Mutations in a minibinder against a phage minor head protein

Target, a phage minor head protein or one domain of it: MRKKKYRQGSVLSTHQRSKRAETQYRTSLSQVAREIGAIINQRYDGSNDSVLDIQQALADYSELIESWARRVATKFVDTVSQDNARLWQKNSHEMSRELKRLIAQAPVGDVMQSIVHEQIKYIKSLPMDAADRVYDIQNRAIEAVVNGERPEHFTAMITNSGNVTASRAKMIARTELGRATQALTQSRALAIGSTGYIWRTANDGDVRHSHKKLEGQFIDWHNPPTLDGMIGHAGALPNCRCYCEVSFSDS

Starting binder, 68 residues: MWELVDEFFFLLKKILDSGDSEEVEKNGEELKEVYEKLMKEFEKRKEKGKLNEVLFEQIYNFYHRLFQ

This is the structural model for those sequences.
């Protein structure tokens, strides 16, 4: 790596993702998961008729939450974007006034709207997925009874739907925070002509051996590394606390 | 299918929570097997006009952003 190039134009992307955004989003998604669980458990009695009632109630619930889903998704992306912008400002003290201006003017609006749209789809899919899951598992419970087997495993899976949905919602919030943060960082970096970044690890104690090998290496934005069979930039991999030290060239 | 989806997210959580490269590789091999079975189930549902496109996209993206 060229020392002169990195000393002249390097800007650290903060290693901290917006825990506030993740917590708020996860909390909101947990509310949906609890309501899904309540809808199912209040109606399920083991019969196919109760599953039909559950499917309709969950479909109605998905429609009911449309406006709320738009607000939650927008708040999530806005919070991530605001925290990302603050970290760029905080970390840009070595940058020229012109580069700071280009960062402030970076066209992130299309990226933000794309992410919002995807989150709305994910939120509304939670009740629809739960309905489909109940239907499929009920069919497995019926098959068990027809074959002279006990159906309790499958009926327990149905009555545990709220907890299953909550676990999935947690993974969505965690993964989407990482993706949104990386996408916004990349969009801002590209707007100022950055070709890549230095891979930095957050803390040695939590860093996988493969991620530690990348510490200090230059990564091209267009060539994300493969780590343990996973492809991604620093911070974009699930549960990754590594970060991009964005690099510039004076040339 | 949903038993496979539950297993996919269970394995994904184990991988994401792990700090051990050997454990990640082992659970990644299991996740690949579950993923391949899920893709077959999605194809069956597509043939019946019943593909859950949002779930398919989510599982596809989680897997292929993380694995090849």
């Amino acid at each position: 790596m060229r020392k002169k190039k990195y000393r002249q134009g390097s800007v650290l992307s903060t290693h901290q993702r917006s825990k506030r955004a993740e917590t708020q989003y996860r909390t909101s998604l947990s509310q949906v998961a609890r309501e899904i669980g309540a809808i199912i458990n209040q109606r399920y009695d083991g019969s196919n008729d109760s599953v039909l009632d559950i499917q309709q109630a969950l479909a109605d619930y998905s429609e009911l939450i449309e406006s709320w889903a738009r607000r939650v998704a927008t708040k999530f992306v806005d919070t991530v974007s605001q925290d990302n912008a603050r970290l760029w400002q905080k970390n840009s003290h070595e940058m020229s006034r012109e580069l700071k201006r280009l960062i402030a003017q970076a066209p992130v609006g299309d990226v933000m709207q794309s992410i919002v749209h995807e989150q709305i789809k994910y939120i509304k899919s939670l009740p629809m997925d739960a309905a489909d899951r109940v239907y499929d598992i009920q069919n497995r419970a019926i098959e068990a009874v027809v074959n002279g087997e006990r159906p309790e495993h499958f009926t327990a899976m149905i009555t545990n739907s709220g907890n299953v949905t909550a676990s999935r919602a947690k993974m969505i919030a965690r993964t989407e925070l990482g993706r949104a943060t990386q996408a916004l960082t990349q969009s801002r970096a590209l707007a100022i002509g950055s070709t890549g970044y230095i891979w930095r690890t957050a803390n040695d104690g939590d860093v996988r051996h493969s991620h530690k090998k990348l510490e200090g290496q230059f990564i091209d934005w267009h060539n994300p590394p493969t780590l343990d069979g996973m492809i991604g930039h620093a911070g974009a991999l699930p549960n990754c606390r590594c970060y991009c030290e964005v690099s510039f060239s004076d040339s | 299918m949903w038993e496979l989806v539950d297993e996919f997210f269970f394995l994904l959580k184990k991988i994401l929570d792990s700090g051990d490269s050997e454990e990640v590789e082992k659970n990644g091999e299991e996740l690949k097997e579950v993923y391949e079975k899920l893709m077959k189930e999605f194809e069956k549902r597509k043939e019946k006009g019943k593909l859950n496109e949002v779930l398919f996209e989510q599982i596809y993206n989680f897997y292929h952003r993380l694995f090849q």

The site is mostly helical and rich in charged side chains. Binder helix 1 runs from target D129, D132 and R133 past R168 to M171 and R174. Helix 3 lies against target Y122, I172 and T175, and the binder's tail meets the target loop bearing M230, I231 and P238. Residues numbered above 100 always belong to the target, and all others to the binder. Structures and effects on binding are computed predictions, with no experimental test.

Round 1 introduces I15D in helix 1, and the variant ranks about the same as the start. Isoleucine packs against target M230, whereas aspartate forms a salt bridge with R208. The pose shifts, with binder L12 replacing K13 against M171 and S18 and V54 losing contacts. Gains and losses may cancel, and the start remains the running best.

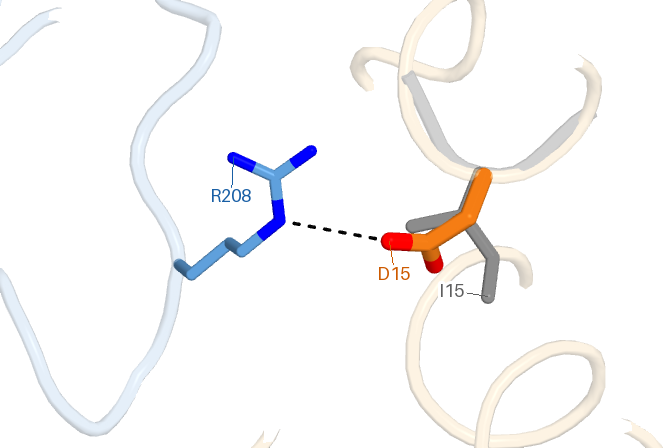
I15D beside target R208, with the old binder laid onto the new pose, the old side chain gray, the new one orange and target residues blue. Only one of the repeated predictions is pictured each time, with dashes for its possible hydrogen bonds; the discussion ignores those that don't recur across predictions.

Round 2 tries F9N in helix 1, which ranks far worse. The phenylalanine rests against target R168, whose long side chain and flat guanidinium group suit an aromatic partner. With the small, polar asparagine, the binder cannot be placed reliably, suggesting that this packing helps seat the helix. F9 stays.

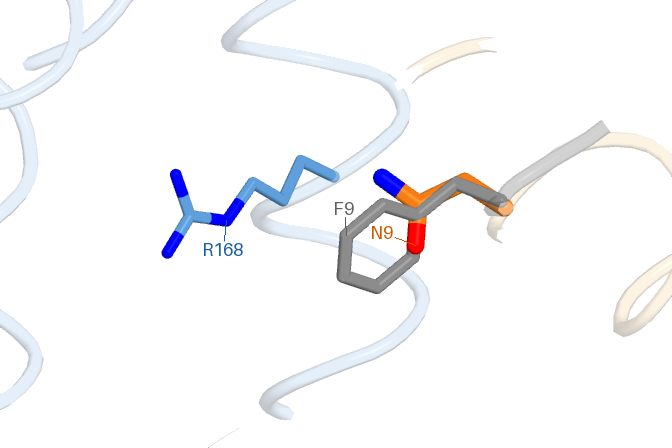
F9N near target R168, with the variant laid onto the earlier pose.

In round 3, F62N in helix 3 ranks far worse than the running best. F62 covers target T175, and the asparagine variant yields no dependable complex. A short amide probably cannot fill the space that the ring occupies, and the mutation is dropped.

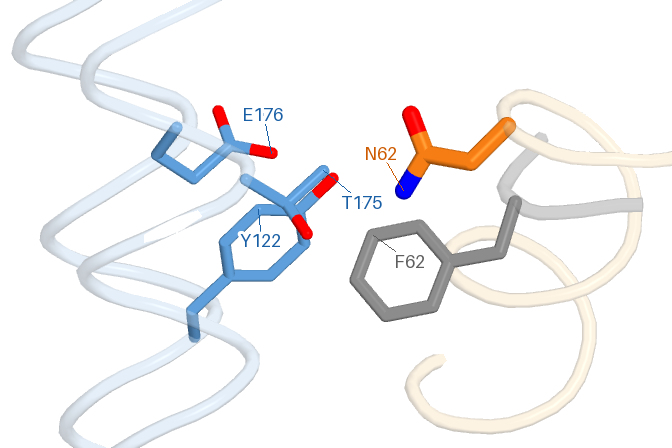
F62N overlaid on the earlier pose, with target Y122, T175 and E176.

Round 4 makes Q58M in helix 3, and the ranking is much worse. Glutamine packs against target Y122 and I172 while hydrogen bonding to R168. Methionine has similar reach but no amide, so the missing polar contact is a plausible cause, though the variant's pose is too uncertain to confirm it. Q58 is retained.

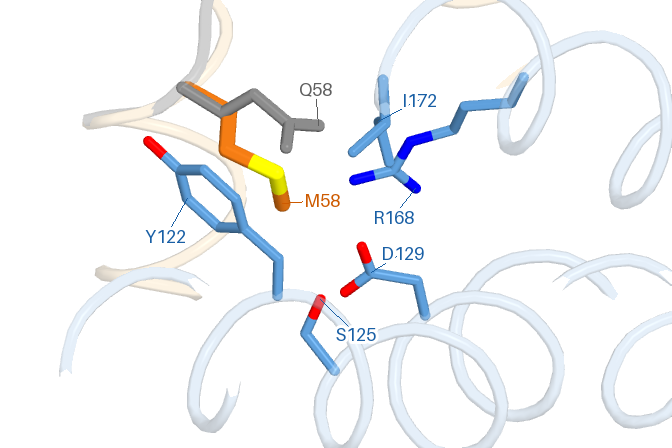
Q58M overlaid on the earlier pose, near target Y122, R168 and I172.

Round 5 combines W2E and D6V at the start of helix 1. The pair ranks far worse and is discarded. W2 lies across target D129, D132, R133 and D136 and hydrogen bonds to D132, while binder D6 forms a salt bridge with R133. The variant has no reliable placement. Glutamate would bring negative charge to an acidic patch and valine cannot keep the salt bridge, so either could be responsible.

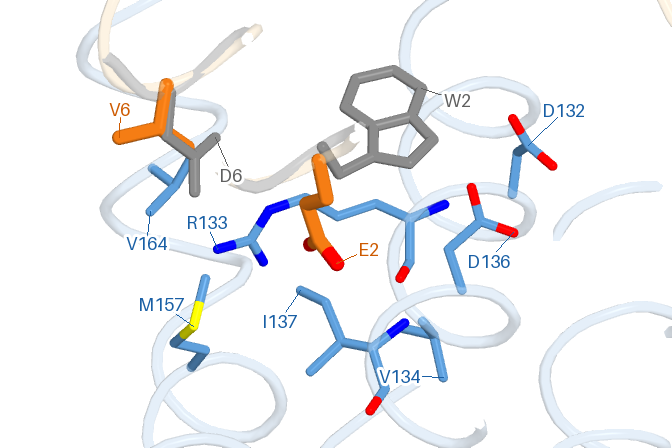
W2E and D6V overlaid on the earlier pose, near target D132, R133 and D136.

Round 6 pairs L16Y in helix 1 with L66P in the tail, and the design ranks better, becoming the running best. Tyrosine keeps leucine's packing on target M171 and P238, extends to R174 and hydrogen bonds to T175, while its backbone bonds to N239. A ring with a polar tip seems suited to this mixed surface. L66 packs against M230 and P238 and makes backbone hydrogen bonds with M230 and I231; proline, which has no backbone NH, gives these up and accepts a hydrogen bond from R179. Binder L12, V24 and V54 gain packing, while S18 and R65 lose contacts. This round cannot divide the credit between the mutations.

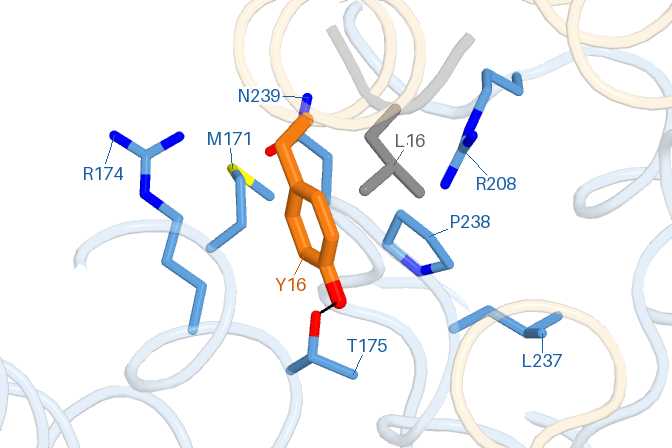
L16Y among target M171, R174, T175, P238 and N239.

Round 7 brings E3R in helix 1 and L31K in helix 2, with essentially no change in rank. E3's salt bridge to target R140 disappears, and arginine finds no steady partner. Position 31 only grazes M230 as either residue. The salt bridge may be dispensable, or new packing by binder I15 and H64 may offset its loss. Neither mutation is kept.

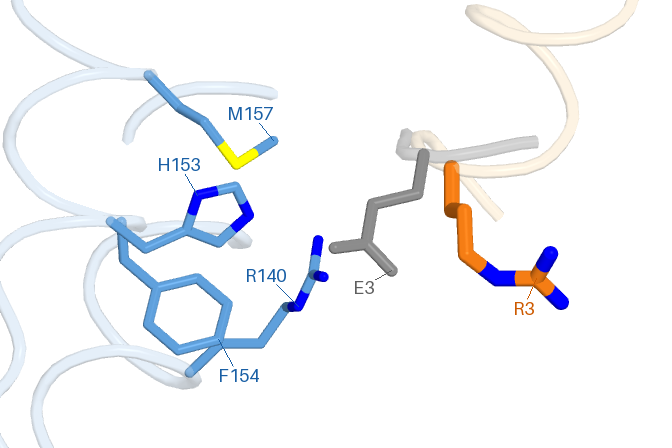
E3R with target R140, H153, F154 and M157.

In round 8, F9Y in helix 1 ranks better and is carried forward. In this background both rings pack against target R168 and M171, and elsewhere binder H64 gains packing on I231. Tyrosine preserves the aromatic face, but no hydrogen bond appears for its hydroxyl, so the local contacts do not explain the improvement.

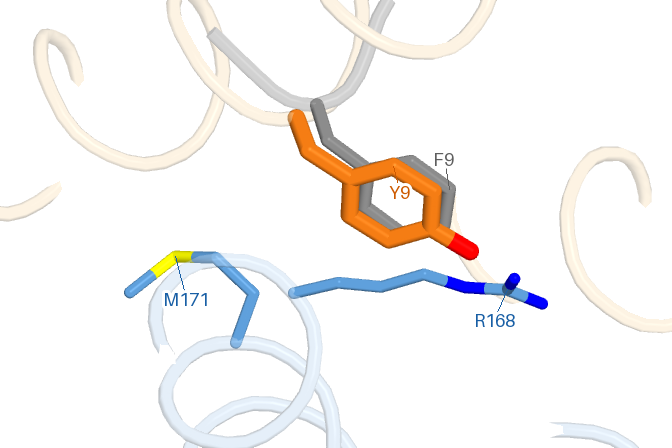
F9Y beside target R168 and M171.

Round 9 tests F62Y in helix 3. It ranks better and joins the running best. The ring still packs against target I172, T175 and E176, trades Y122 for R179, and now hydrogen bonds to E176. Read alongside F62N, this suggests that a polar group helps here when an aromatic ring supplies the packing and the reach.

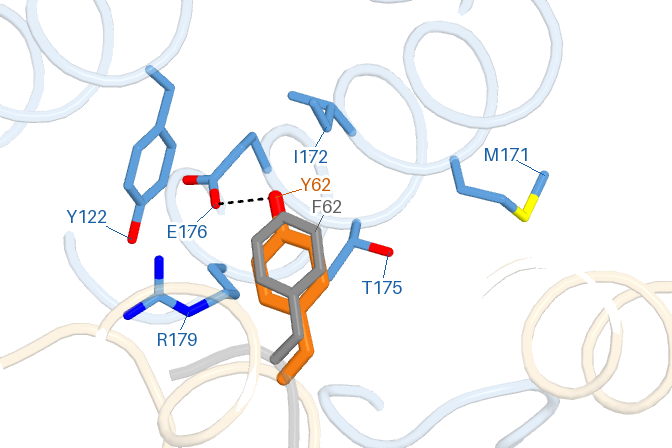
F62Y among target Y122, I172, T175, E176 and R179.

Round 10 joins Y9I in helix 1 to S21H in helix 2, and the result ranks worse. Isoleucine keeps target M171 but loses R168. The small S21 fits against D206 and R208, hydrogen bonding to D206 through side chain and backbone, whereas the bulkier histidine touches only V207. Binder I15 and V24 also lose contact with N239, and E25 with R208. Either mutation could account for the decline, and both are dropped.

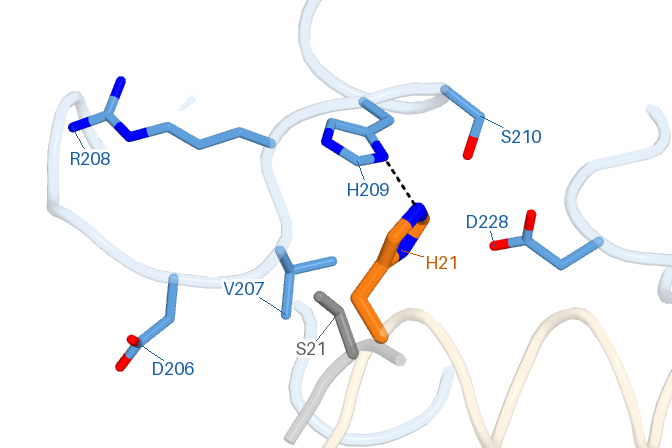
S21H beside target D206, V207, R208 and H209.

In round 11, D20R in the loop after helix 1 leaves the ranking about level. Both side chains merely brush target D206, which may be why reversing the charge matters so little. Binder F67 moves its packing from A183 to A236, and the running best keeps D20.

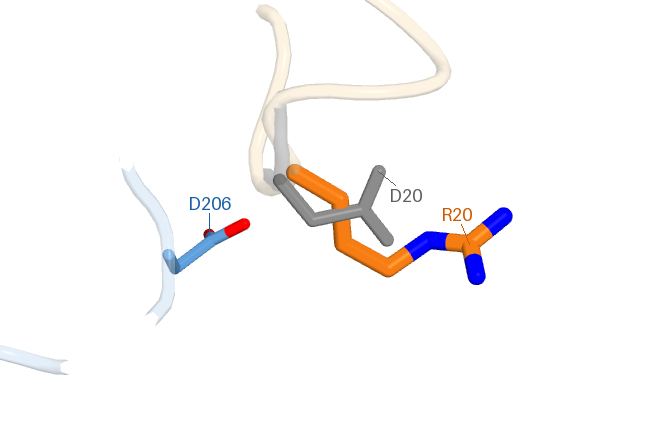
D20R near target D206.

Round 12 makes E25D in helix 2 and ranks on a par with the running best. Glutamate packs against target R208 and hydrogen bonds to the backbone of H209. The shorter aspartate loses these contacts and sits near the like charge of D228. That looks unfavorable, so the contacts do not account for the even result. E25 stays.

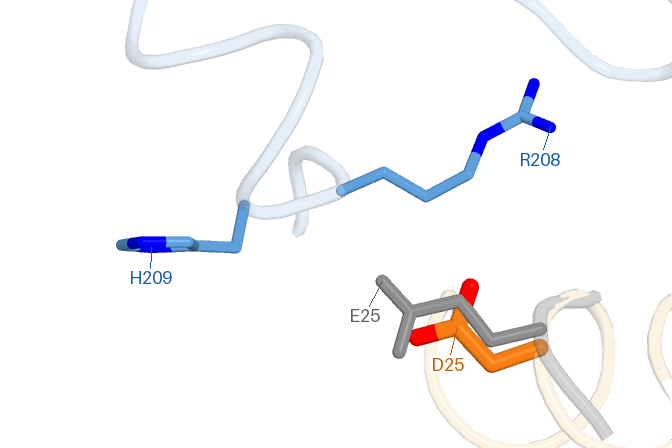
E25D with target R208 and H209.

Round 13 combines E3D and Y9L in helix 1, which together rank worse and are set aside. Aspartate holds the salt bridge to target R140 but loses M157. Leucine keeps R168 but loses M171, and binder Q58 comes away from I172. Isoleucine and leucine at position 9 thus each cover only part of what a ring spans. This hints at an aromatic preference, although neither is tested alone.

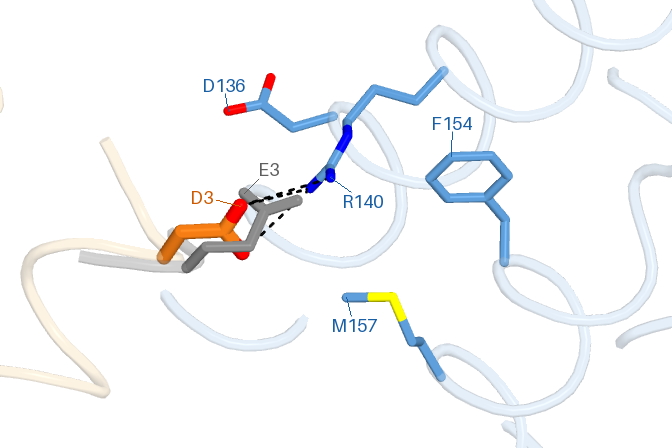
E3D with target D136, R140, F154 and M157.

Round 14 tries R65M in the tail, and the rank hardly moves. In the running best, arginine has only glancing contact with target R179 and I231. Methionine packs against T175, R179 and L237 and removes a positive charge near R179. The added contact brings no clear predicted benefit, and R65 remains.

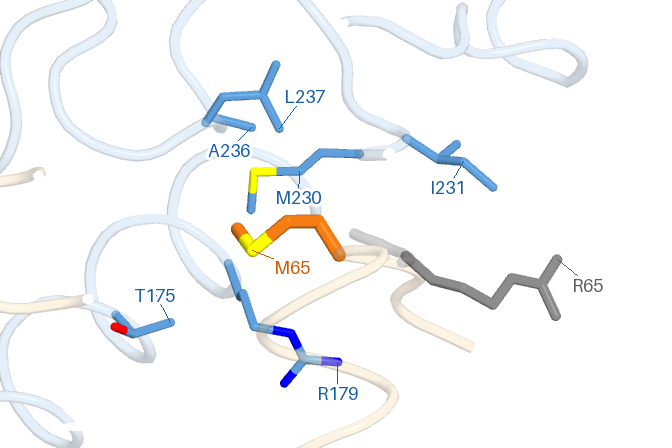
R65M near target T175, R179, I231 and L237.

With E57F in helix 3, round 15 ranks about the same. Glutamate forms a salt bridge with target K121 but also lies near the acidic E118, so attraction and repulsion may roughly balance. Phenylalanine makes no lasting contact, and binder N61 loses its hydrogen bond to Y122. The mutation is not carried forward.

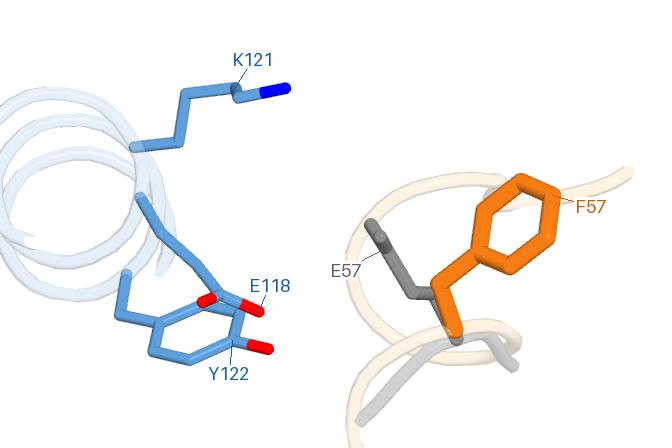
E57F beside target E118, K121 and Y122.

Round 16 applies P66L, restoring the starting residue in the tail, and ranks worse. Proline now only skims target R179, while leucine regains packing on M230 and P238 and backbone hydrogen bonds with M230 and I231. Binder R65 and F67 gain packing too. Elsewhere, however, I15 loses its backbone bond to N239, S21 loses its hydrogen bonds to D206, and E25 approaches the like-charged D228. Proline is kept; it plausibly acts by shaping the tail so that other parts of the binder sit well.

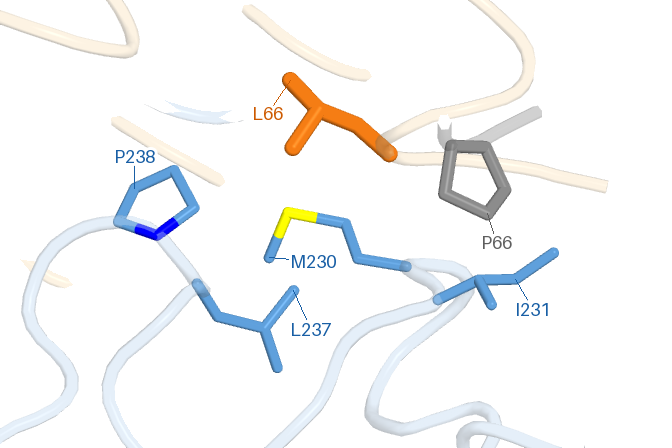
P66L with target M230, I231, L237 and P238, the old binder laid onto the new pose.

In round 17, L31M in helix 2 makes no appreciable difference to the rank. Methionine, like leucine and lysine before it, scarcely reaches target M230, consistent with a peripheral position. Binder Y16 loses packing on M171 and N61 its hydrogen bond to E118, without evident cost. L31 stays.

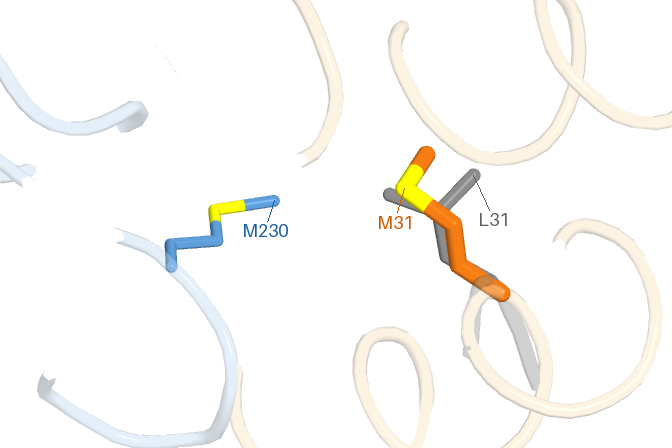
L31M near target M230.

Round 18 couples Y63F in helix 3 with P66L in the tail, and the variant ranks worse. Y63 packs against target G229 and M230, whereas phenylalanine holds no steady contact. Leucine again engages M230, I231 and P238, while binder V24, V54 and N61 lose contacts with N239, K121 and E118, respectively. Since P66L alone already ranks worse, the effect of Y63F is unresolved. Neither is kept.

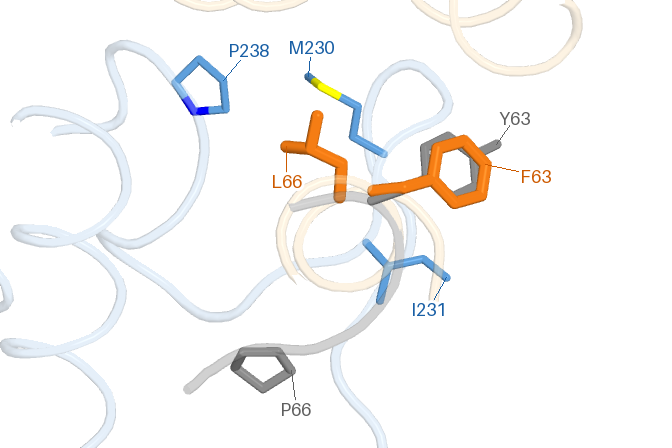
P66L and Y63F with target M230, I231 and P238, the old binder laid onto the new pose.

The best design overall comes from round 9. It carries F9Y, L16Y, F62Y and L66P, ranks far better than the start, and has a confidently predicted interface.

Final binder: MWELVDEFYFLLKKIYDSGDSEEVEKNGEELKEVYEKLMKEFEKRKEKGKLNEVLFEQIYNYYHRPFQ

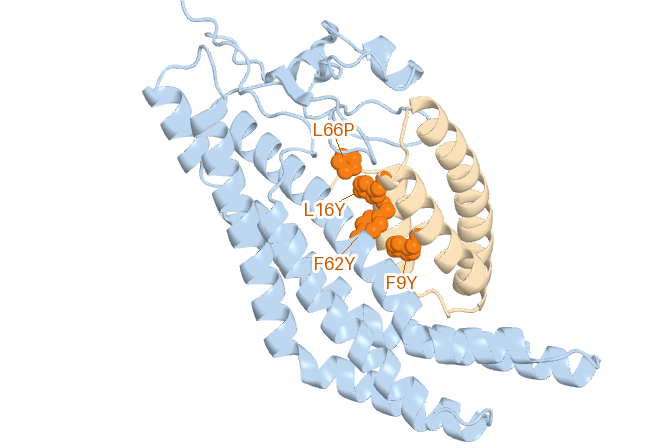
The whole final complex, with the target pale blue, the binder pale orange and side chains that differ from the start as orange spheres.

The predictions favor aromatic side chains along the target's helical stretch from R168 to R179. Binder position 9 does best with a ring spanning R168 and M171, and position 62 with a ring over T175 that can also hydrogen bond to E176. At both, tyrosine ranks above phenylalanine, and asparagine far below. Tyrosine at 16 links this stretch to P238 and N239, though its own contribution is never isolated. Position 58 favors glutamine, which both packs and hydrogen bonds, over methionine. At 66, proline is preferred to leucine despite touching the target less.

Around this center, the models support keeping W2 and D6 against the target patch around R133, and the small S21 against D206, with the caution that these are changed only in pairs. The mutations tried at binder positions 15, 20, 25, 31, 57 and 65 barely alter the ranking, so a new salt bridge or more packing need not improve predicted binding. The changes to avoid are removing the rings at 9 or 62, taking the amide from 58, and gaining tail contacts at the expense of the fit elsewhere.